Student: The target is a bacterial DUF3343 domain-containing protein.

Target sequence: MKEYLFLFHSTVGVIQTRKALQAAGMTFRVSDIPRDLRGGCGLCIWLTCPPGEEIQWVIPGHTESVYCQQDGGWRCIAHYGISPR

Starting minibinder sequence: SKRVTLREARDFLEKNLGDEHRGMIAKLAKILEKFGKKEFSKEDADEATAELIDDQLDYAAKHAGPHAPEARQRVLDLGRAILAAIKALFAQ

The two are predicted to dock like this:
Amino acid sequence: MKEYLFLFHSTVGVIQTRKALQAAGMTFRVSDIPRDLRGGCGLCIWLTCPPGEEIQWVIPGHTESVYCQQDGGWRCIAHYGISPR
Amino acid sequence: SKRVTLREARDFLEKNLGDEHRGMIAKLAKILEKFGKKEFSKEDADEATAELIDDQLDYAAKHAGPHAPEARQRVLDLGRAILAAIKALFAQ
């Protein structure tokens, strides 16, 4: 099991992803974006799942990026936005 | 970290949001009651608001007919205002 952090372009993405995760009985939580990640204001989703299963929860046009948690930090494993850093 | 009662959350939201939010605020309070807690964290309030928005988007899709896009957008606009007010509540 690993933790993955999903960032979204808008609230729509958060709600749609939450709906899908809840319907599938996945372990997740909605929270503020962590302080040490730069993404601006908004909500994110923490997903706990086996490695490799996280990719199925990406929604084209809504998911901005996915991070994997590792020792004391975050590693971006996918980015779908064109927003400035 | 800050925790609030249902009364504190409801009073703050009603004071800081316009009358157009009263229906959604009442529904939010009912969702929070189902959590069975005396006090709520920001995470609890955010989760309850996400559930509310999802429920209201489903309702709009089923009942707004040809006006579903406008109804959907209104739910999102009202929901974002509630999320912003929750952020302000827990920043006090």

Tutor: Every structure and binding outcome here is predicted, and none is measured.

Student: The first variant changes binder Glu47 to Asn and Glu51 to Asp. Both glutamates sit in helix 3 and form salt bridges with target Arg18. Is it predicted to be a stronger binder, a weaker one, or unchanged?

Tutor: A weaker one, so the starting design remains the parent sequence. The variant has no reliable placement on the target. Removing one charge and shortening the other side chain may loosen the hold on target Arg18.

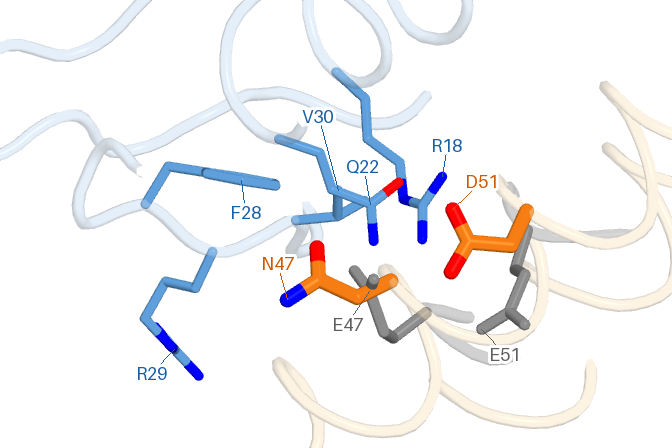
Glu47 to Asn and Glu51 to Asp are overlaid on the earlier pose, with old side chains gray, new ones orange, and target residues, including Arg18 and Arg29, blue. Here and below, any dashes link polar atoms that lie close in one sampled model; the text follows the consensus of the predictions, so the two can differ.

Student: Next, Glu47 to Asn comes with Ala50 to Leu, also in helix 3, where alanine only grazes target Ile15 and Arg18. Briefly, what happens to binding?

Tutor: Predicted binding improves greatly, and both mutations enter the parent sequence. Asn47 trades the salt bridge for a hydrogen bond to target Arg18, while Leu50 nestles against target Val14, Ile15, Arg18, Val30 and Leu43. Filling this largely hydrophobic patch plausibly helps, though neither mutation is tested alone.

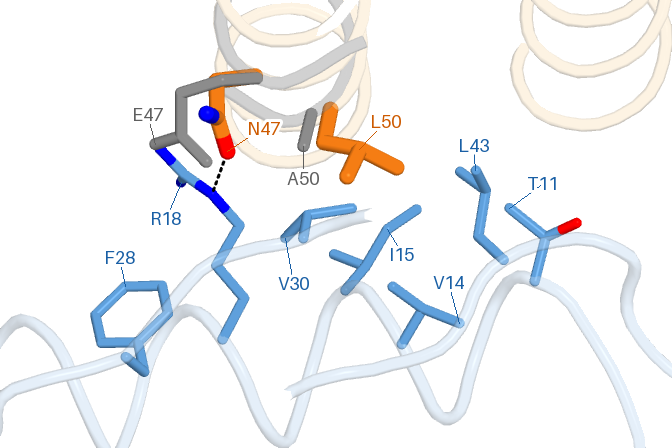
Ala50 to Leu and Glu47 to Asn appear with target Val14, Ile15, Arg18, Val30 and Leu43.

Student: Binder Asp54, in helix 3, touches target Ile15 and forms a salt bridge with target Lys19. Does Asp54 to Gln bring stronger binding than the parent sequence?

Tutor: No, predicted binding weakens, so Asp54 stays. Glutamine touches both residues but has no charge to pair with the lysine, which suggests that the salt bridge matters.

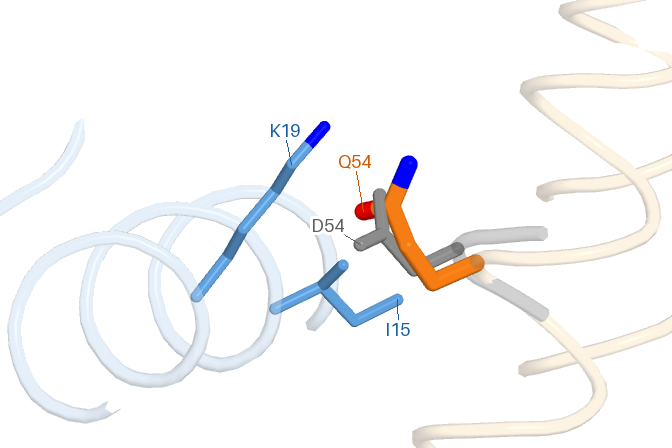
Asp54 to Gln is shown beside target Ile15 and Lys19.

Student: In helix 4, binder Arg80 just brushes target Thr11. Is Arg80 to Asn expected to enhance or reduce affinity?

Tutor: It is expected to enhance it greatly, and it joins the parent sequence. Asn80 makes a hydrogen bond to target Thr11. A short amide probably meets that small hydroxyl group more easily than a long, flexible arginine can.

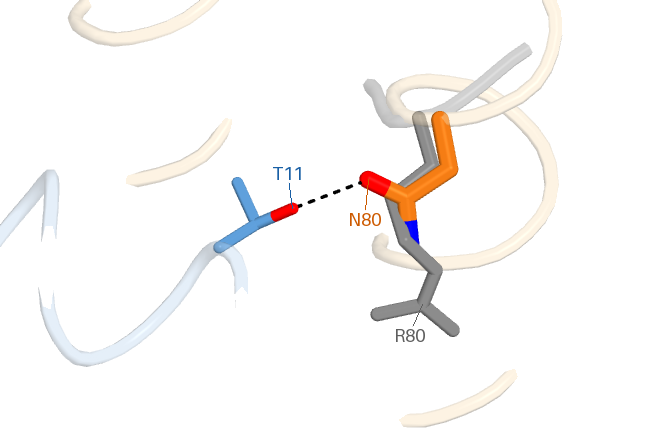
Arg80 to Asn is shown beside target Thr11.

Student: Binder Leu50 now lies against target Val14, Ile15, Val30 and Leu43. Where does Leu50 to Phe fall: stronger, weaker or unchanged?

Tutor: Much weaker in the prediction, so leucine stays. No dependable binding arrangement emerges. The patch seems to have room for a branched aliphatic side chain, but not for a rigid aromatic ring.

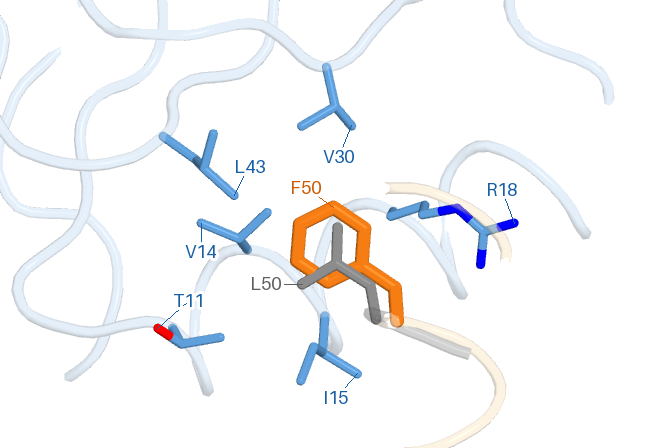
Leu50 to Phe appears among target Val14, Ile15, Val30 and Leu43.

Student: Binder Arg72, in helix 4, has no lasting contact with the target. In short, what does Arg72 to Val do to binding?

Tutor: It improves predicted binding and is carried forward. Valine has no lasting contact either, although binder Leu50 gains packing against target Arg18 as binder Glu51 loses it. The contacts do not clearly explain the gain.

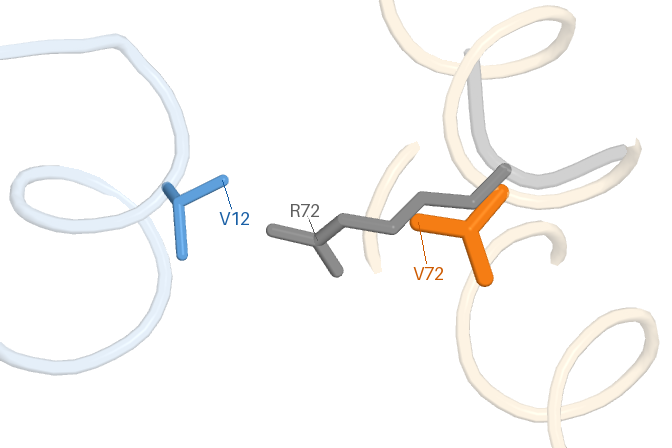
Arg72 to Val is shown with target Val12.

Student: Binder Asn47 rests against target Arg18 and hydrogen-bonds to it. Does Asn47 to Gln give stronger binding?

Tutor: No, modelled binding weakens sharply, and Asn47 stays. Glutamine loses the hydrogen bond and hardly meets the arginine. The amide is the same, so the extra methylene probably carries it out of position.

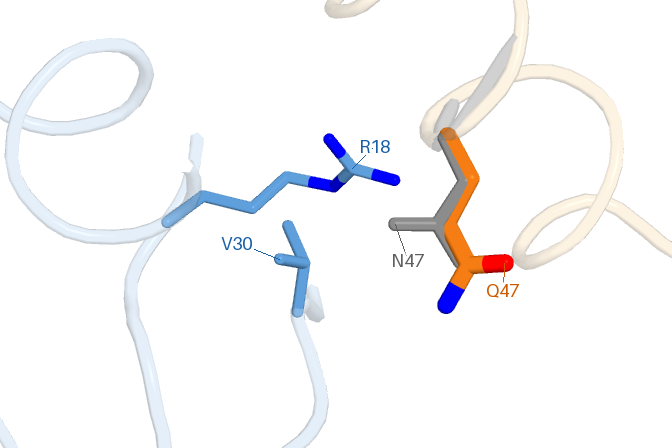
Asn47 to Gln appears beside target Arg18 and Val30.

Student: Binder Leu57, in helix 3, makes glancing contact with target Ile15. Should we expect Leu57 to Met to raise or lower affinity?

Tutor: Neither is expected, and the parent sequence stands. Methionine makes the same faint contact, so this position may be too peripheral for the swap to matter.

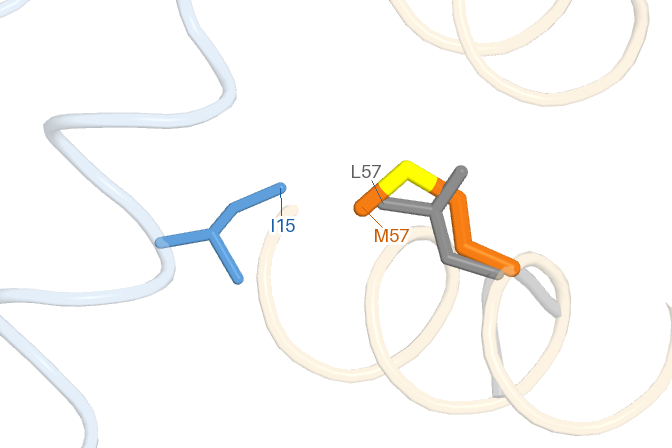
Leu57 to Met is shown with target Ile15.

Student: Binder Lys87, in helix 4, lightly touches target Asp32. How would you sort Lys87 to Glu: stronger, weaker or no change?

Tutor: Far weaker, as computed, so lysine stays. Glu87 lies against target Cys41. Elsewhere, binder Asn47 loses its packing with target Arg18, binder Glu51 loses its salt bridge there, and binder Leu83 comes off target Leu43. A negative charge near target Asp32 may be repelled, unsettling the wider interface.

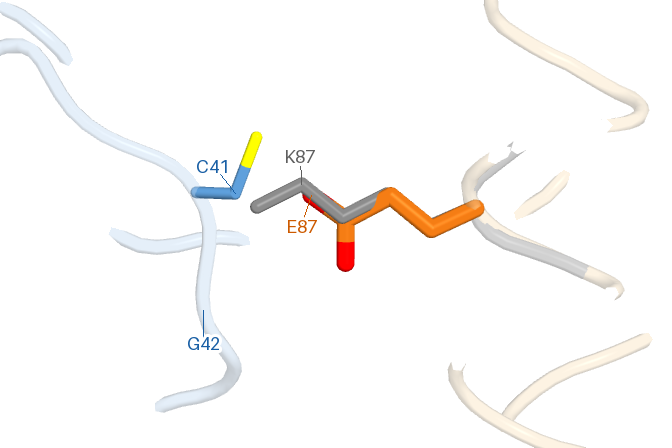
Lys87 to Glu appears with target Cys41 and Gly42, the old binder overlaid on the new pose.

Student: Binder Ile53, in helix 3, leans on target Ile15. Briefly, how does Ile53 to Leu affect binding?

Tutor: It has essentially no predicted effect, and isoleucine stays. Leucine keeps that contact, although binder Glu51 loses its salt bridge to target Arg18. Either aliphatic shape appears to serve here.

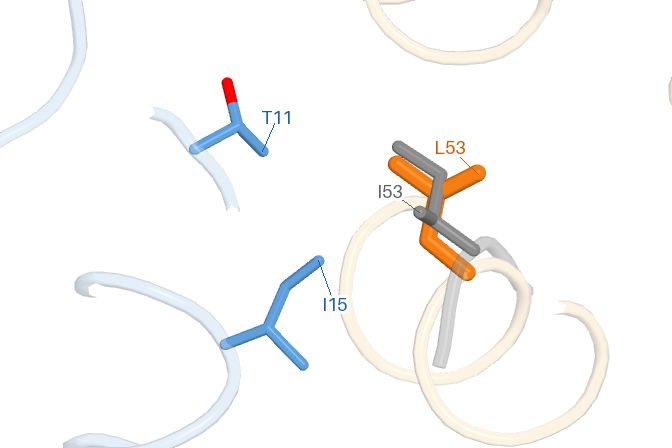
Ile53 to Leu is shown beside target Thr11 and Ile15.

Student: Back at binder Asn47, with its hydrogen bond to target Arg18, does Asn47 to Trp strengthen binding?

Tutor: No, predicted binding is much weaker, so the mutation is dropped. Tryptophan spreads across target Arg18, Phe28 and Val30 but lacks the hydrogen bond. Together with the glutamine result, this suggests that the site suits a compact side chain, even when a larger one touches more.

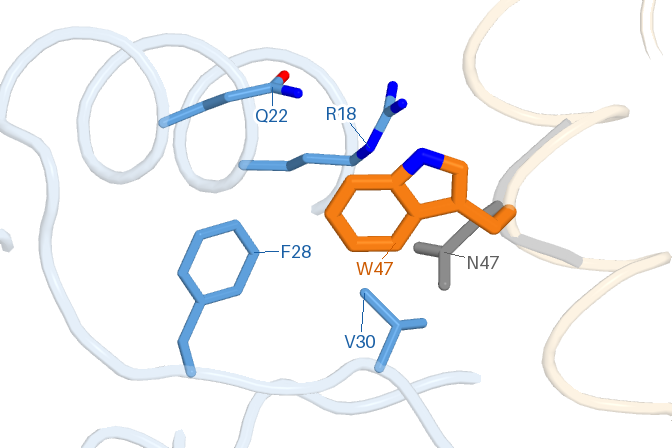
Asn47 to Trp appears with target Arg18, Gln22, Phe28 and Val30.

Student: Binder Lys42, in helix 3, forms a salt bridge with target Asp32, which binder Lys87 only skims. Are Lys42 to Val and Lys87 to Arg together expected to enhance or reduce affinity?

Tutor: They are expected to reduce it, so both lysines stay. Val42 has no stable target contact, while Arg87 lies against target Asp32 and takes over the salt bridge. The new pairing may not make up for the old one, but the two effects cannot be separated.

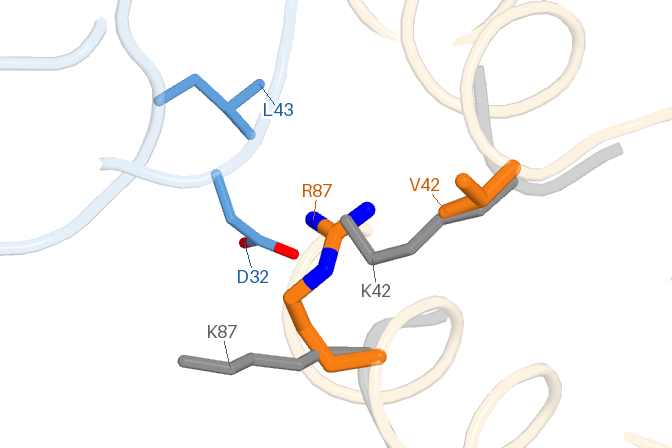
Lys87 to Arg and Lys42 to Val are shown with target Asp32 and Leu43.

Student: Binder Leu57 still just reaches target Ile15. Does Leu57 to Gln count as stronger, weaker or unchanged?

Tutor: About unchanged in the prediction, so leucine remains. Gln57 makes no persistent target contact, while binder Leu76 gains one with target Thr11. As with methionine, position 57 seems to contribute little.

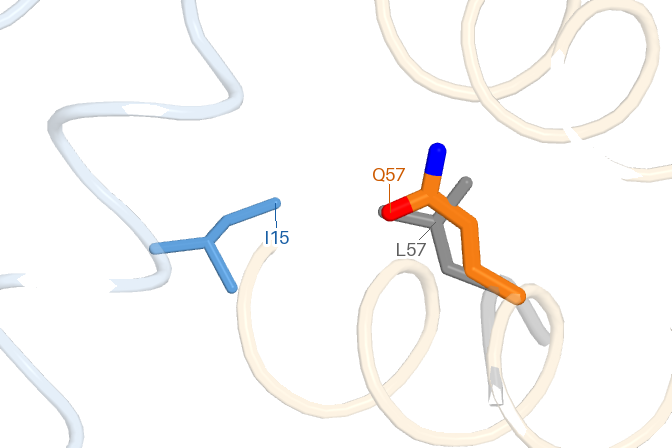
Leu57 to Gln is shown with target Ile15.

Student: Binder Asp46, in helix 3, touches target Leu43 and sits near the like charge of target Asp32. In brief, what does Asp46 to Phe do?

Tutor: Little to predicted binding, so it is not kept. Phe46 contacts target Ser31, Asp32 and Leu43. Binder Glu43 gains packing with target Arg29, and binder Lys87 hydrogen-bonds to the backbone of target Gly42. The contacts do not explain why these additions, and removing the like charge, bring no gain.

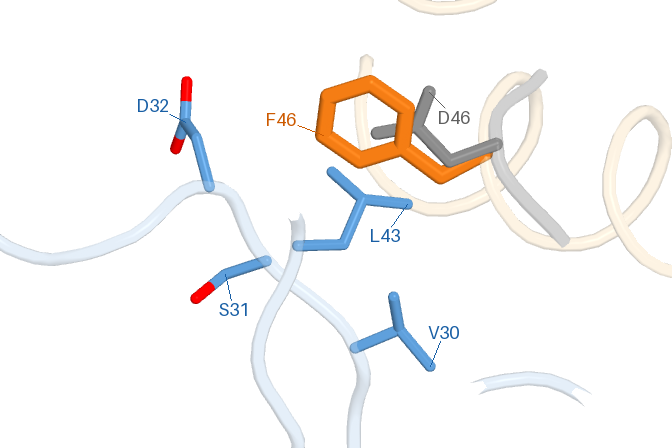
Asp46 to Phe appears with target Val30, Ser31, Asp32 and Leu43.

Student: Binder Glu39 lies in a loop without consistent target contact. Does Glu39 to Arg give stronger binding than the parent sequence?

Tutor: No, predicted binding roughly matches it, and Glu39 stays. Arginine does not engage the target either, so the reversed charge is probably too distant to matter.

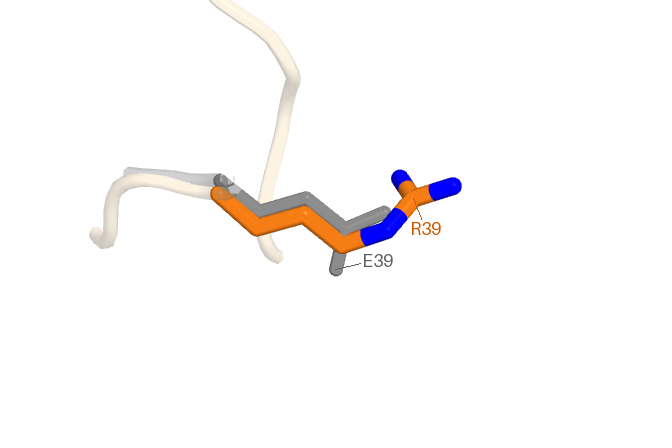
Glu39 to Arg is shown with no target residue near enough to draw.

Student: Binder Asp46 sits by target Asp32 and Leu43, and binder Glu51 pairs with target Arg18. Should Asp46 to Tyr with Glu51 to Arg raise or lower affinity?

Tutor: It is expected to do neither, so the parent sequence stands. Tyr46 touches target Asp32 and Leu43 and hydrogen-bonds to the aspartate, while Arg51 has no steady partner. Binder Glu43 adds contacts with target Arg29 and the Val30 backbone. The lost salt bridge may be dispensable, or the gains may offset it.

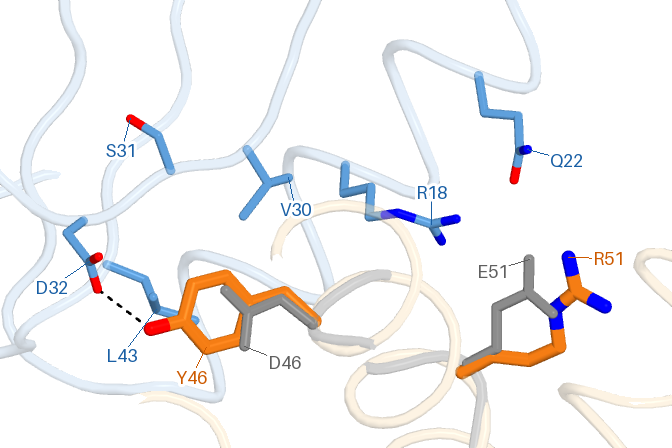
Asp46 to Tyr and Glu51 to Arg appear with target Arg18, Asp32 and Leu43.

Student: Now Asp46 to Tyr, beside target Asp32 and Leu43, comes with Ile53 to Phe, where isoleucine touches target Ile15. Stronger, weaker or no change?

Tutor: Far weaker by prediction, and neither is kept. Tyr46 again hydrogen-bonds to target Asp32, but the binder shifts and Phe53 has no stable contact. Binder Leu50 leaves target Leu43, and binder Asp54 leaves target Ile15. Since Tyr46 is tolerated in the previous variant, bulk at 53 is the likelier cause, though it is not tested alone.

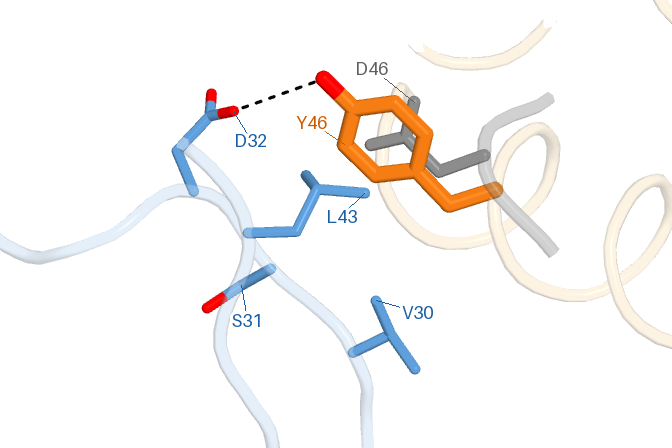
Asp46 to Tyr is shown with target Val30, Ser31, Asp32 and Leu43.

Student: Take Asp46 to Phe, at that same spot, with Asn47 to Val, replacing the hydrogen-bond partner of target Arg18. Briefly, what is the effect on binding?

Tutor: Almost none is predicted, so the parent sequence stays. Phe46 again meets target Ser31, Asp32 and Leu43, while binder Val47 and Glu43 settle against target Val30. The hydrogen bond to target Arg18 is gone, as is binder Leu50's packing there. Compact valine may fit where longer residues do not, or Phe46 may compensate.

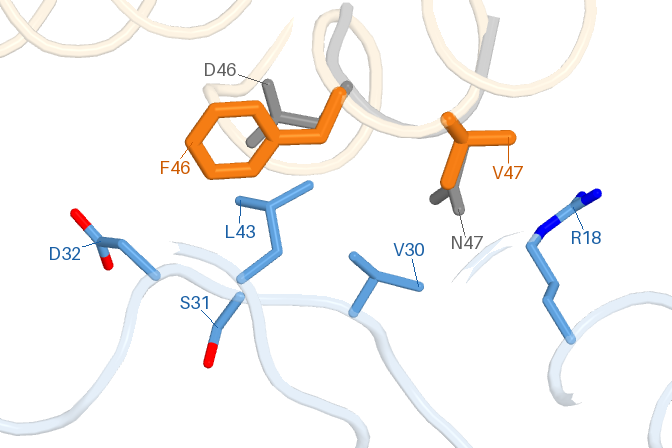
Asp46 to Phe and Asn47 to Val appear with target Arg18, Val30, Ser31, Asp32 and Leu43.

Student: Which design comes out best overall?

Tutor: The one carrying Glu47 to Asn, Ala50 to Leu, Arg72 to Val and Arg80 to Asn. It has a confidently modelled interface and is predicted to bind far better than the starting design.

Final sequence: SKRVTLREARDFLEKNLGDEHRGMIAKLAKILEKFGKKEFSKEDADNATLELIDDQLDYAAKHAGPHAPEAVQRVLDLGNAILAAIKALFAQ

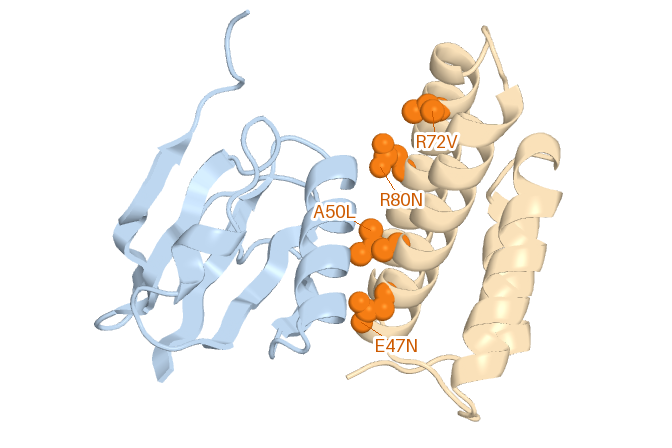
The whole final complex shows the target in pale blue and the binder in pale orange, with side chains that differ from the start as orange spheres.

Student: What does this target want from a binder?

Tutor: The predictions favor an aliphatic center on binder helices 3 and 4. Binder Leu50 covers the patch formed by target Val14, Ile15, Val30 and Leu43, with isoleucine or leucine at 53 against target Ile15. Binder Leu76 and Leu83 touch target Val12 and Leu43 respectively, though neither is varied.

Around that center, they favor short polar side chains: Asn47 for target Arg18, Asn80 for target Thr11, and negatively charged Asp54 for target Lys19. They also favor keeping binder Lys42 and Lys87 near target Asp32, and valine over arginine at 72, for unclear reasons. Binder positions 39, 46 and 57 appear more tolerant.

The predictions argue against glutamine or tryptophan at 47, phenylalanine at 50 and probably at 53, losing the charge at 54, and an acidic residue at 87. Fit and charge seem to count for more here than simply touching more of the target.